# Nanobody variants against a DUF4440 domain-containing protein

The target is a DUF4440 domain-containing protein from Alphaproteobacteria.

Target sequence: MTNATKEEIIALETSYWEAMKRKDGQRTSQLSGKTSLTTGMRGVTTISKDKMGKMTEDGHWTLESYEFDDVEVVTPAPDVAIIAYTVKQKVTMDGKKQELHAADSSTWVRGANGWECHAHSEAFLQDGKSA

Starting nanobody, numbered sequentially along the chain: QVQLQESGGGLVQAGGSLRLSCAASGYTVRLARNAWYRQAPGKEREFVAAINYNGNTDYADSVKGRFTISRDNAKNTVYLQMNSLKPEDTAVYYCAAMVTERGMNGSYWGQGTQVTVSS

All structures and effects on binding described here are computed predictions, not laboratory measurements.

## The central stretch of CDR3

The first candidate carries T100H and E101H in CDR3, and with them the nanobody is predicted to bind more weakly than the starting design. Originally, binder Thr100 rests against target Trp61 and Leu100, while binder Glu101 forms a salt bridge with target Arg42. The variant cannot be placed reliably on the target. Losing the negative charge could matter, as could replacing a small threonine with a ring.

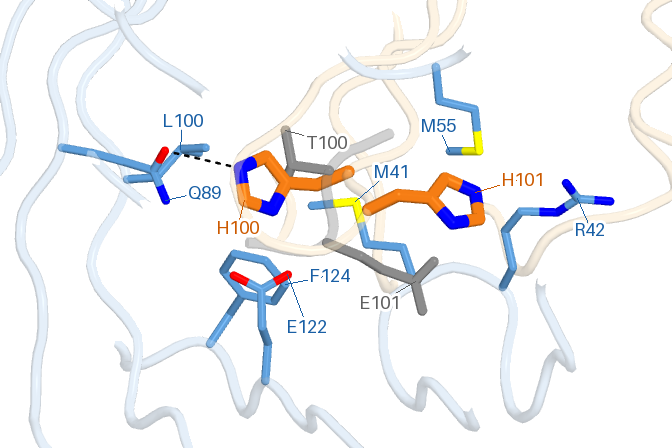
T100H and E101H are shown near target Met41, Arg42, Leu100 and Glu122, with old side chains gray, new ones orange and target residues blue. These views use one predicted model apiece and draw its polar contacts as dashes; some don't hold up in repeat predictions, and the text doesn't count them.

The candidate with R102L and Y108K, both in CDR3, is predicted to lower affinity sharply. Binder Arg102 pairs with target Glu13, hydrogen bonds to target Ser106 and His120, and lies against target Tyr16, Trp17 and Met20. Binder Tyr108 hydrogen bonds to target Arg42. No dependable complex emerges, but leucine cannot make arginine's polar side-chain contacts, and lysine might be repelled by target Arg42.

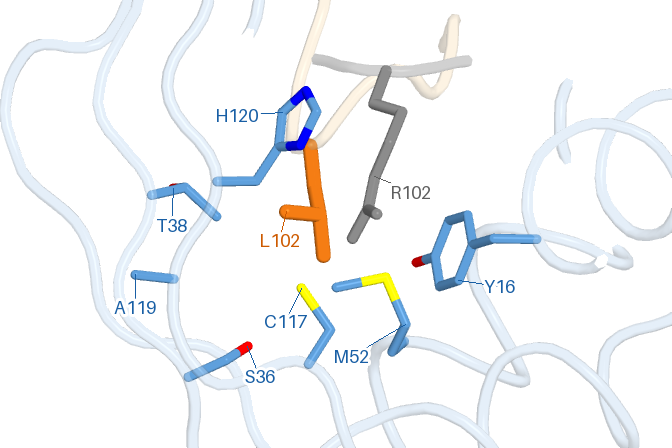
R102L is shown with target Tyr16, Thr38, Met52 and His120.

Next to the starting design, still the best so far, the N105V candidate is predicted to bind far better. Binder Asn105 touches target Trp61, whereas valine reaches both Trp61 and Met93, suggesting that this hydrophobic patch prefers a nonpolar partner to an amide. Binder Thr100 also shifts, leaving target Leu100 for Met41, Phe124 and a hydrogen bond to Glu122, while binder Tyr53 loses its contacts with target Leu100 and His101. N105V is carried forward.

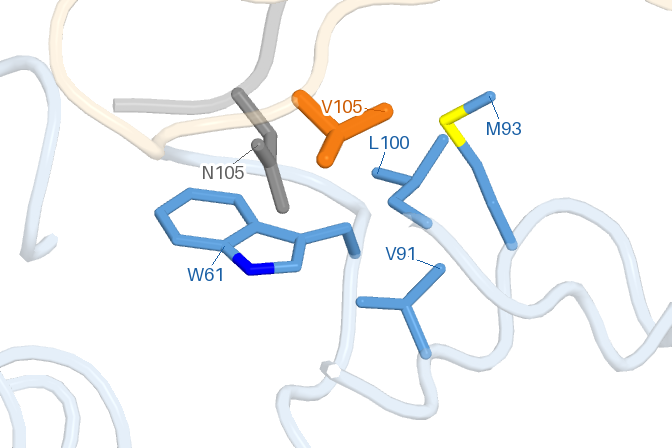
N105V is shown with target Trp61, Val91, Met93 and Leu100.

Following E101D and R102K, the nanobody is expected to bind much more weakly. In the best design so far, binder Glu101 pairs with target Arg42, hydrogen bonds to Thr45 and touches Ile47 and Met55, while binder Arg102 engages target Glu13, Tyr16, Met52 and His120. Both mutations preserve charge, yet the variant has no convincing placement. Reach and shape probably count: aspartate is shorter than glutamate, and lysine lacks arginine's flat guanidinium group.

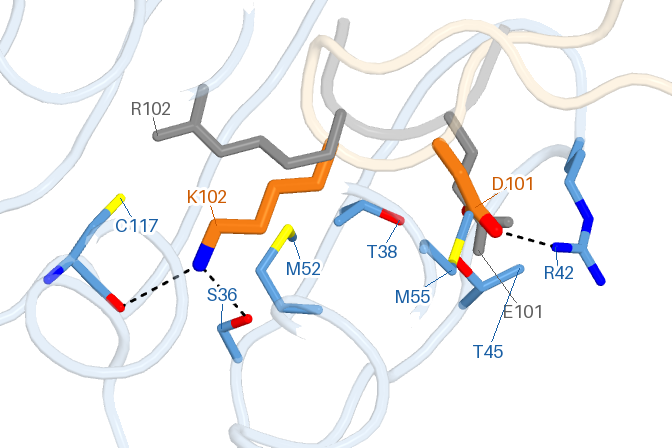
E101D and R102K are shown with target Thr38, Arg42, Thr45 and Met52.

The G106L candidate is modelled as leaving affinity about the same. Binder Gly106 only grazes target Met93, and leucine only grazes target Met55, so the added bulk seems to find little to bury. Elsewhere, hydrogen bonds appear to target Thr38 and Gln89 and disappear at Asp94, with no evident net benefit. Glycine stays.

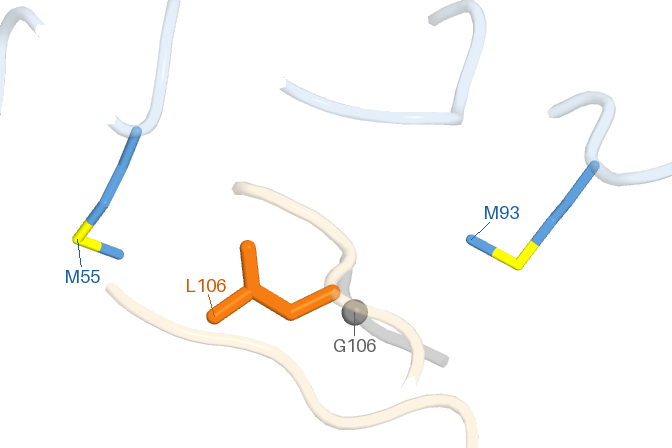
G106L is shown with target Met55 and Met93.

Compared with the best design so far, the candidate combining N54Q in CDR2 with R102Y is predicted to bind far worse. Binder position 54 trades packing on target Gln126 for a hydrogen bond to Asp127. Binder Tyr102 looks well accommodated, lying against target Tyr16, Trp17, Cys117 and His120 and hydrogen bonding to Glu13 and Ser106. Being neutral, however, it gives up the salt bridge, and binder Thr100 and Gly103 lose their hydrogen bonds to target Glu122. Those losses may outweigh the aromatic packing.

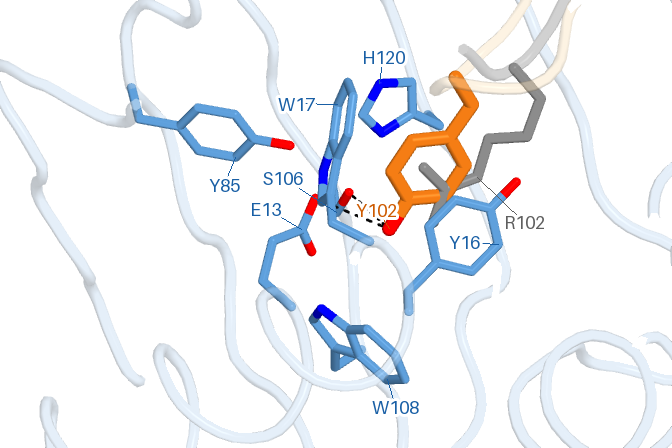
R102Y is shown with target Glu13, Tyr16, Trp17, Ser106 and His120.

With T100Q and V105T, predicted binding becomes much weaker. Binder Gln100 keeps target Met41 and touches Trp61, but lacks threonine's contacts with target Phe124 and Glu122. Binder Thr105 gains a hydrogen bond to target Trp61 and lets go of Met93. Threonine is nearly valine's shape, so the result fits a preference for a nonpolar side chain at 105, although the glutamine could equally be responsible.

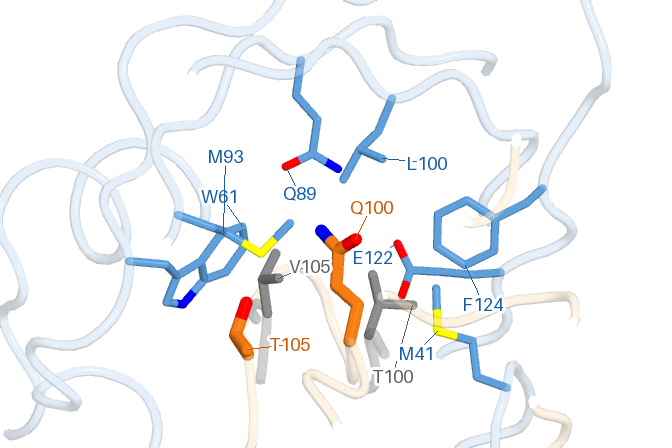
T100Q and V105T are shown with target Met41, Trp61, Met93, Glu122 and Phe124.

## CDR3 and its neighbouring loops

The candidate pairing Y27H in CDR1 with M98W in CDR3 is predicted to enhance affinity. Binder His27 lies against target Arg42, as tyrosine does. Binder Met98 contacts target Met93, Gln98 and Leu100, whereas tryptophan covers target Met93 and Asp94. Binder Arg33 and Tyr37 also pick up target Lys96 and Asp94, respectively. The broad indole may suit this surface, though its effect is not isolated. Both mutations are carried forward.

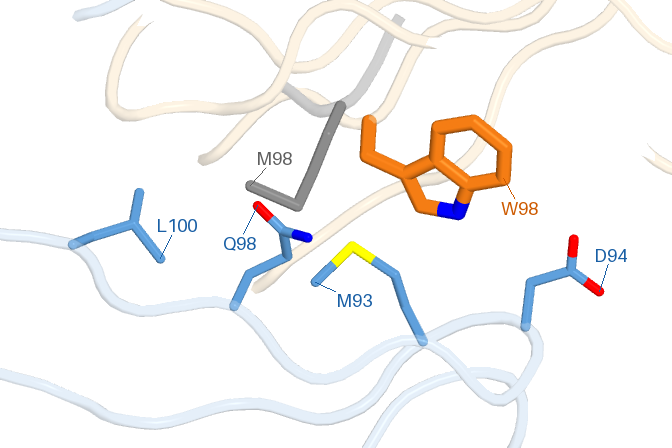
M98W is shown with target Met93, Asp94, Gln98 and Leu100.

Against this new best design, the T100S and R102E candidate is expected to bind far worse. Beforehand, binder Thr100 contacts target Met41, Phe124 and Glu122, and binder Arg102 contacts target Tyr16, Met52 and His120. There is no trustworthy structure of the variant complex. Serine removes a methyl group available for packing, and glutamate would bring negative charge toward target Glu13 and Glu122, a plausible source of repulsion.

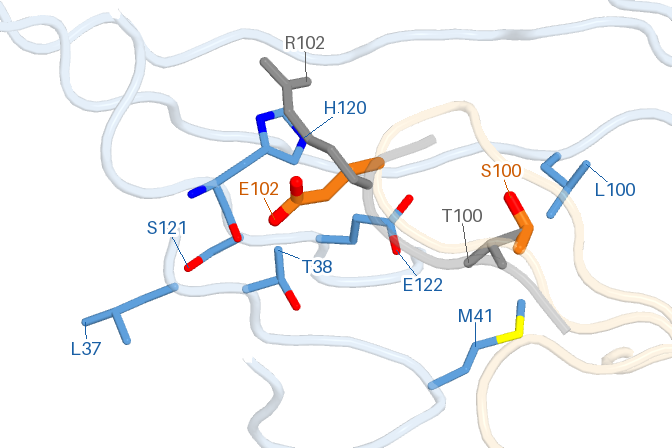
T100S and R102E are laid onto the earlier design's pose, with target Thr38, Met41, His120 and Glu122.

After R33Y in CDR1 and M104V in CDR3, the nanobody is predicted to bind much more weakly. Binder Tyr33 retains arginine's contact with target Gln98 but loses Lys96. Binder Met104 sits among target Met20, Met55, Thr56 and Trp61, and the shorter valine no longer reaches Thr56. Poorer filling of this pocket may contribute. Binder Arg102 regains its salt bridge to target Glu13, absent in the best design so far, without rescuing the candidate.

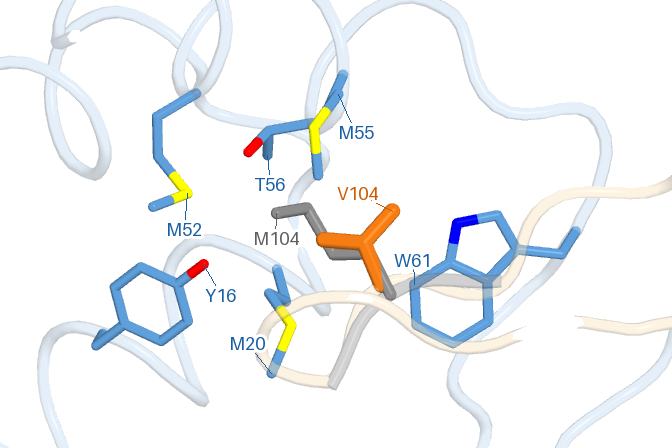
M104V is shown with target Met20, Met55, Thr56 and Trp61.

The H27Y and N54L candidate is modelled as raising affinity. Binder position 27 returns to tyrosine, still against target Arg42. In CDR2, Asn54 has no consistent partner at this stage, whereas leucine packs against target Gln126 and may usefully extend the interface. Binder Tyr53 gains contacts with target His101 and Phe124, and binder Asp58 forms a salt bridge with target Lys96, as Arg33 of the binder releases that lysine. Either mutation could contribute, and both are kept.

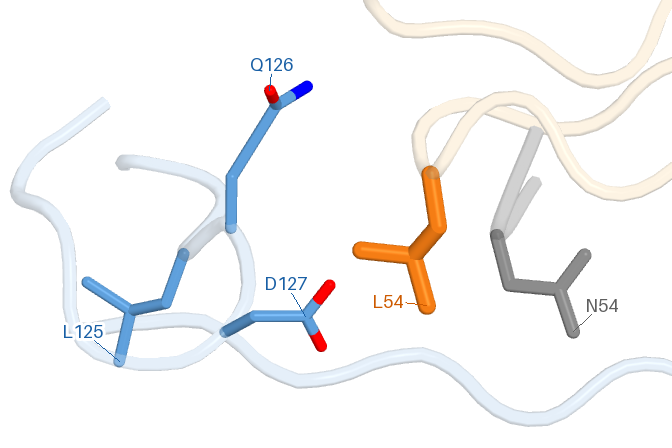
N54L is shown with target Leu125, Gln126 and Asp127.

Beside the best design so far, the candidate with G26Y and R33E in CDR1 is predicted to bind far worse. Binder position 26 only brushes target Arg42 with either residue. Binder Glu33 keeps the packing on target Gln98 and adds a hydrogen bond to it and a salt bridge to target Lys96, so the local contacts do not explain the result. The cost may lie in CDR3, where Arg102 loses its salt bridge to target Glu13 and its backbone hydrogen bond with target Tyr16.

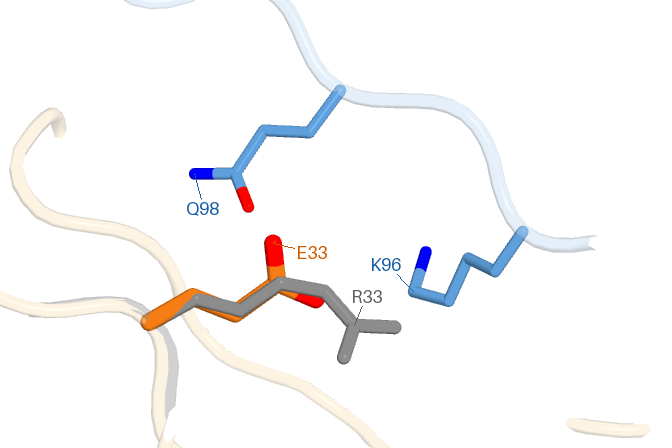
R33E is shown with target Lys96 and Gln98.

## The target's Arg42 loop and methionine-lined pocket

Following Y27R and M104E, computed binding is much weaker. Binder Tyr27 normally leans on target Arg42, and binder Met104 occupies the pocket between target Met20, Met55, Thr56 and Trp61. The variant's position on the target is uncertain, but both mutations look chemically awkward: one would set two positive charges side by side, and the other would put a carboxylate in largely nonpolar surroundings.

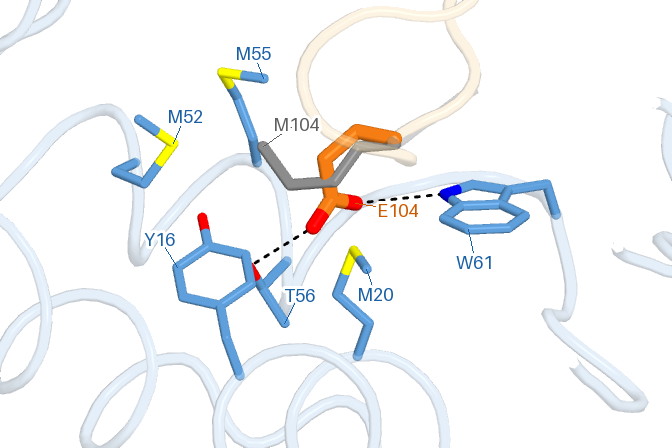
M104E is shown with target Met20, Met52, Met55, Thr56 and Trp61.

The candidate with Y27T and D58L is predicted to reduce affinity greatly. It removes both the CDR1 ring that rests on target Arg42 and the CDR2 carboxylate that pairs with target Lys96. Either could help steady the nanobody, but without a reliable model of the complex, the cause remains open.

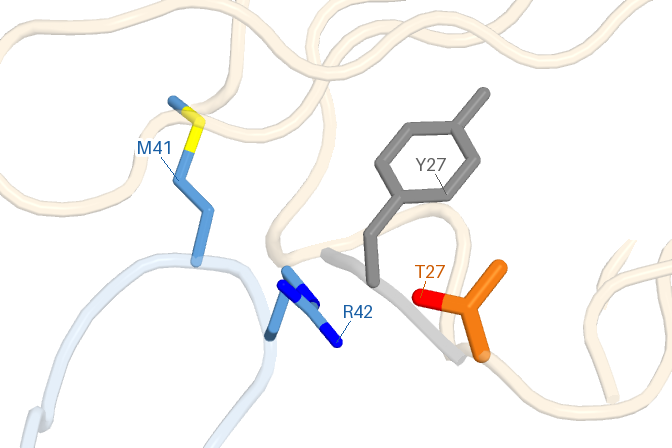
Y27T is shown with target Met41 and Arg42.

Relative to the best design so far, the Y27F and Y108L candidate is expected to bind far worse. Binder Phe27 gives up tyrosine's packing on target Arg42 and merely skims Met41. Binder Tyr108 has only a glancing contact with target Arg42, and leucine finds no stable partner. Binder Arg102 also loses its backbone hydrogen bond with target Tyr16. Looser packing around target Arg42 is a reasonable explanation, though the missing hydroxyl at binder position 27 cannot be singled out.

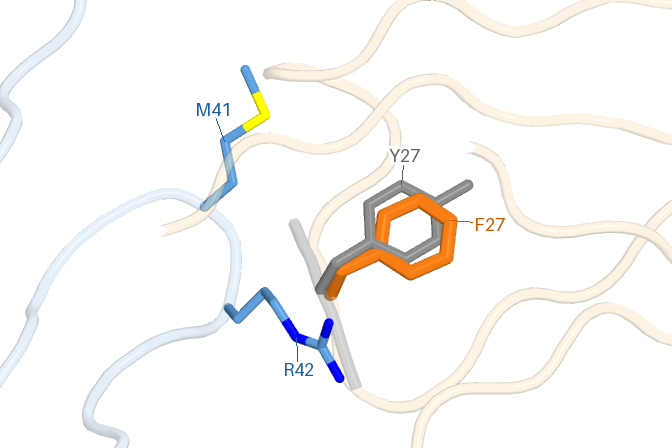
Y27F is shown with target Met41 and Arg42.

With Y27F and R102S, the nanobody is predicted to bind much more weakly. No clear binding mode emerges. Serine is neutral and presumably too short to span target Glu13, Tyr16, Met52 and His120 as binder Arg102 does. Y27F also appears in the preceding candidate, so disturbed packing on target Arg42 may add to the loss.

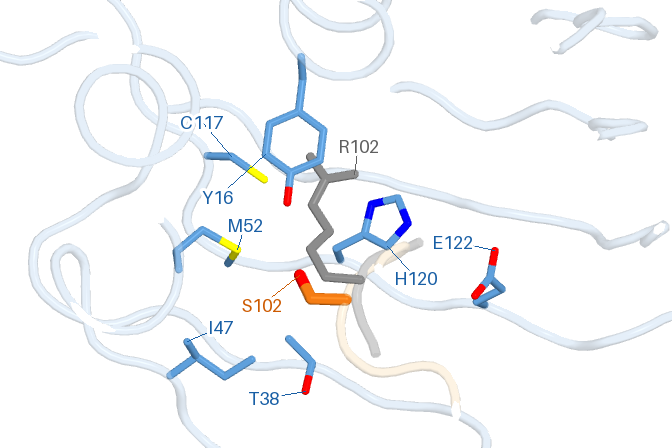
R102S is shown with target Tyr16, Met52, His120 and Glu122.

The M104P candidate is modelled as strongly lowering affinity. Binder Pro104 keeps target Thr56 and Trp61 but loses Met20 and Met55. Along the loop, binder Trp98 loses target Lys96 and Gln98, and binder Glu101 loses its hydrogen bond to target Thr45. Here the effect belongs to a single mutation. Proline probably underfills the pocket, and its constrained backbone may also distort CDR3. Methionine stays.

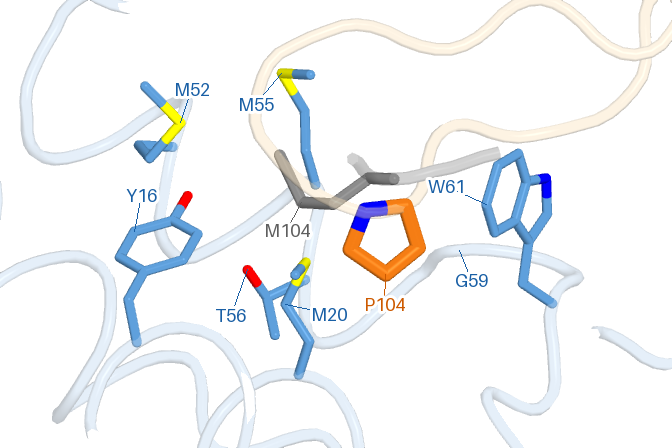
M104P is shown with target Met20, Met55, Thr56 and Trp61.

## The interface as a whole

The top-ranked design is the one obtained with H27Y and N54L. It differs from the start by N54L, M98W and N105V, is predicted to bind far better, and has a confidently modelled interface.

Its sequence: QVQLQESGGGLVQAGGSLRLSCAASGYTVRLARNAWYRQAPGKEREFVAAINYLGNTDYADSVKGRFTISRDNAKNTVYLQMNSLKPEDTAVYYCAAWVTERGMVGSYWGQGTQVTVSS

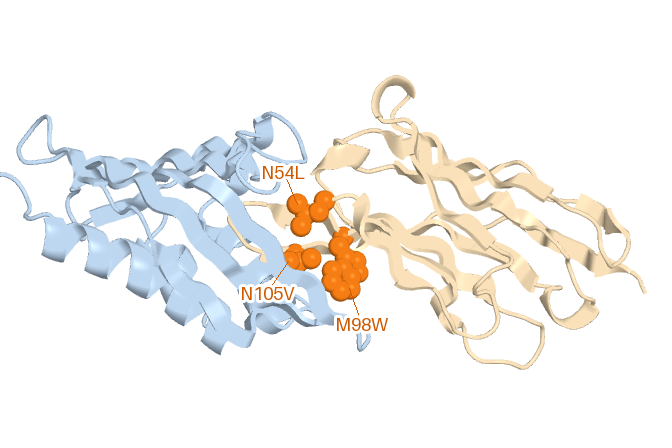
The whole final complex is shown with the target pale blue, the binder pale orange and the side chains of N54L, M98W and N105V as orange spheres.

The predictions favor a binder whose CDR3 combines nonpolar packing with precisely placed charges. The clearest evidence comes from single mutations: binder position 105 does best with nonpolar valine beside target Trp61, and position 104 with a long, flexible methionine reaching target Met20 and Met55. On the polar side, they favor binder Arg102 facing target Glu13 and His120, binder Glu101 facing target Arg42 and Thr45, and a compact binder Thr100 hydrogen bonding to target Glu122. Every candidate altering these three ranks lower, though always with two mutations at once.

Around this core, again on evidence from paired mutations, the favored binder has a large aromatic Trp98 against target Met93, a hydrophobic Leu54 against target Gln126, an acidic Asp58 beside target Lys96, and Arg33 along target Gln98. At binder position 27, tyrosine or histidine maintains the packing on target Arg42.

The predictions argue against shortening or charging binder residue 104, making 105 polar, or replacing Glu101 and Arg102, even with residues of the same charge. Extra bulk at binder position 106 brings no expected gain. They also favor keeping the CDR3 contacts intact over adding a hydrogen bond or salt bridge elsewhere at their expense.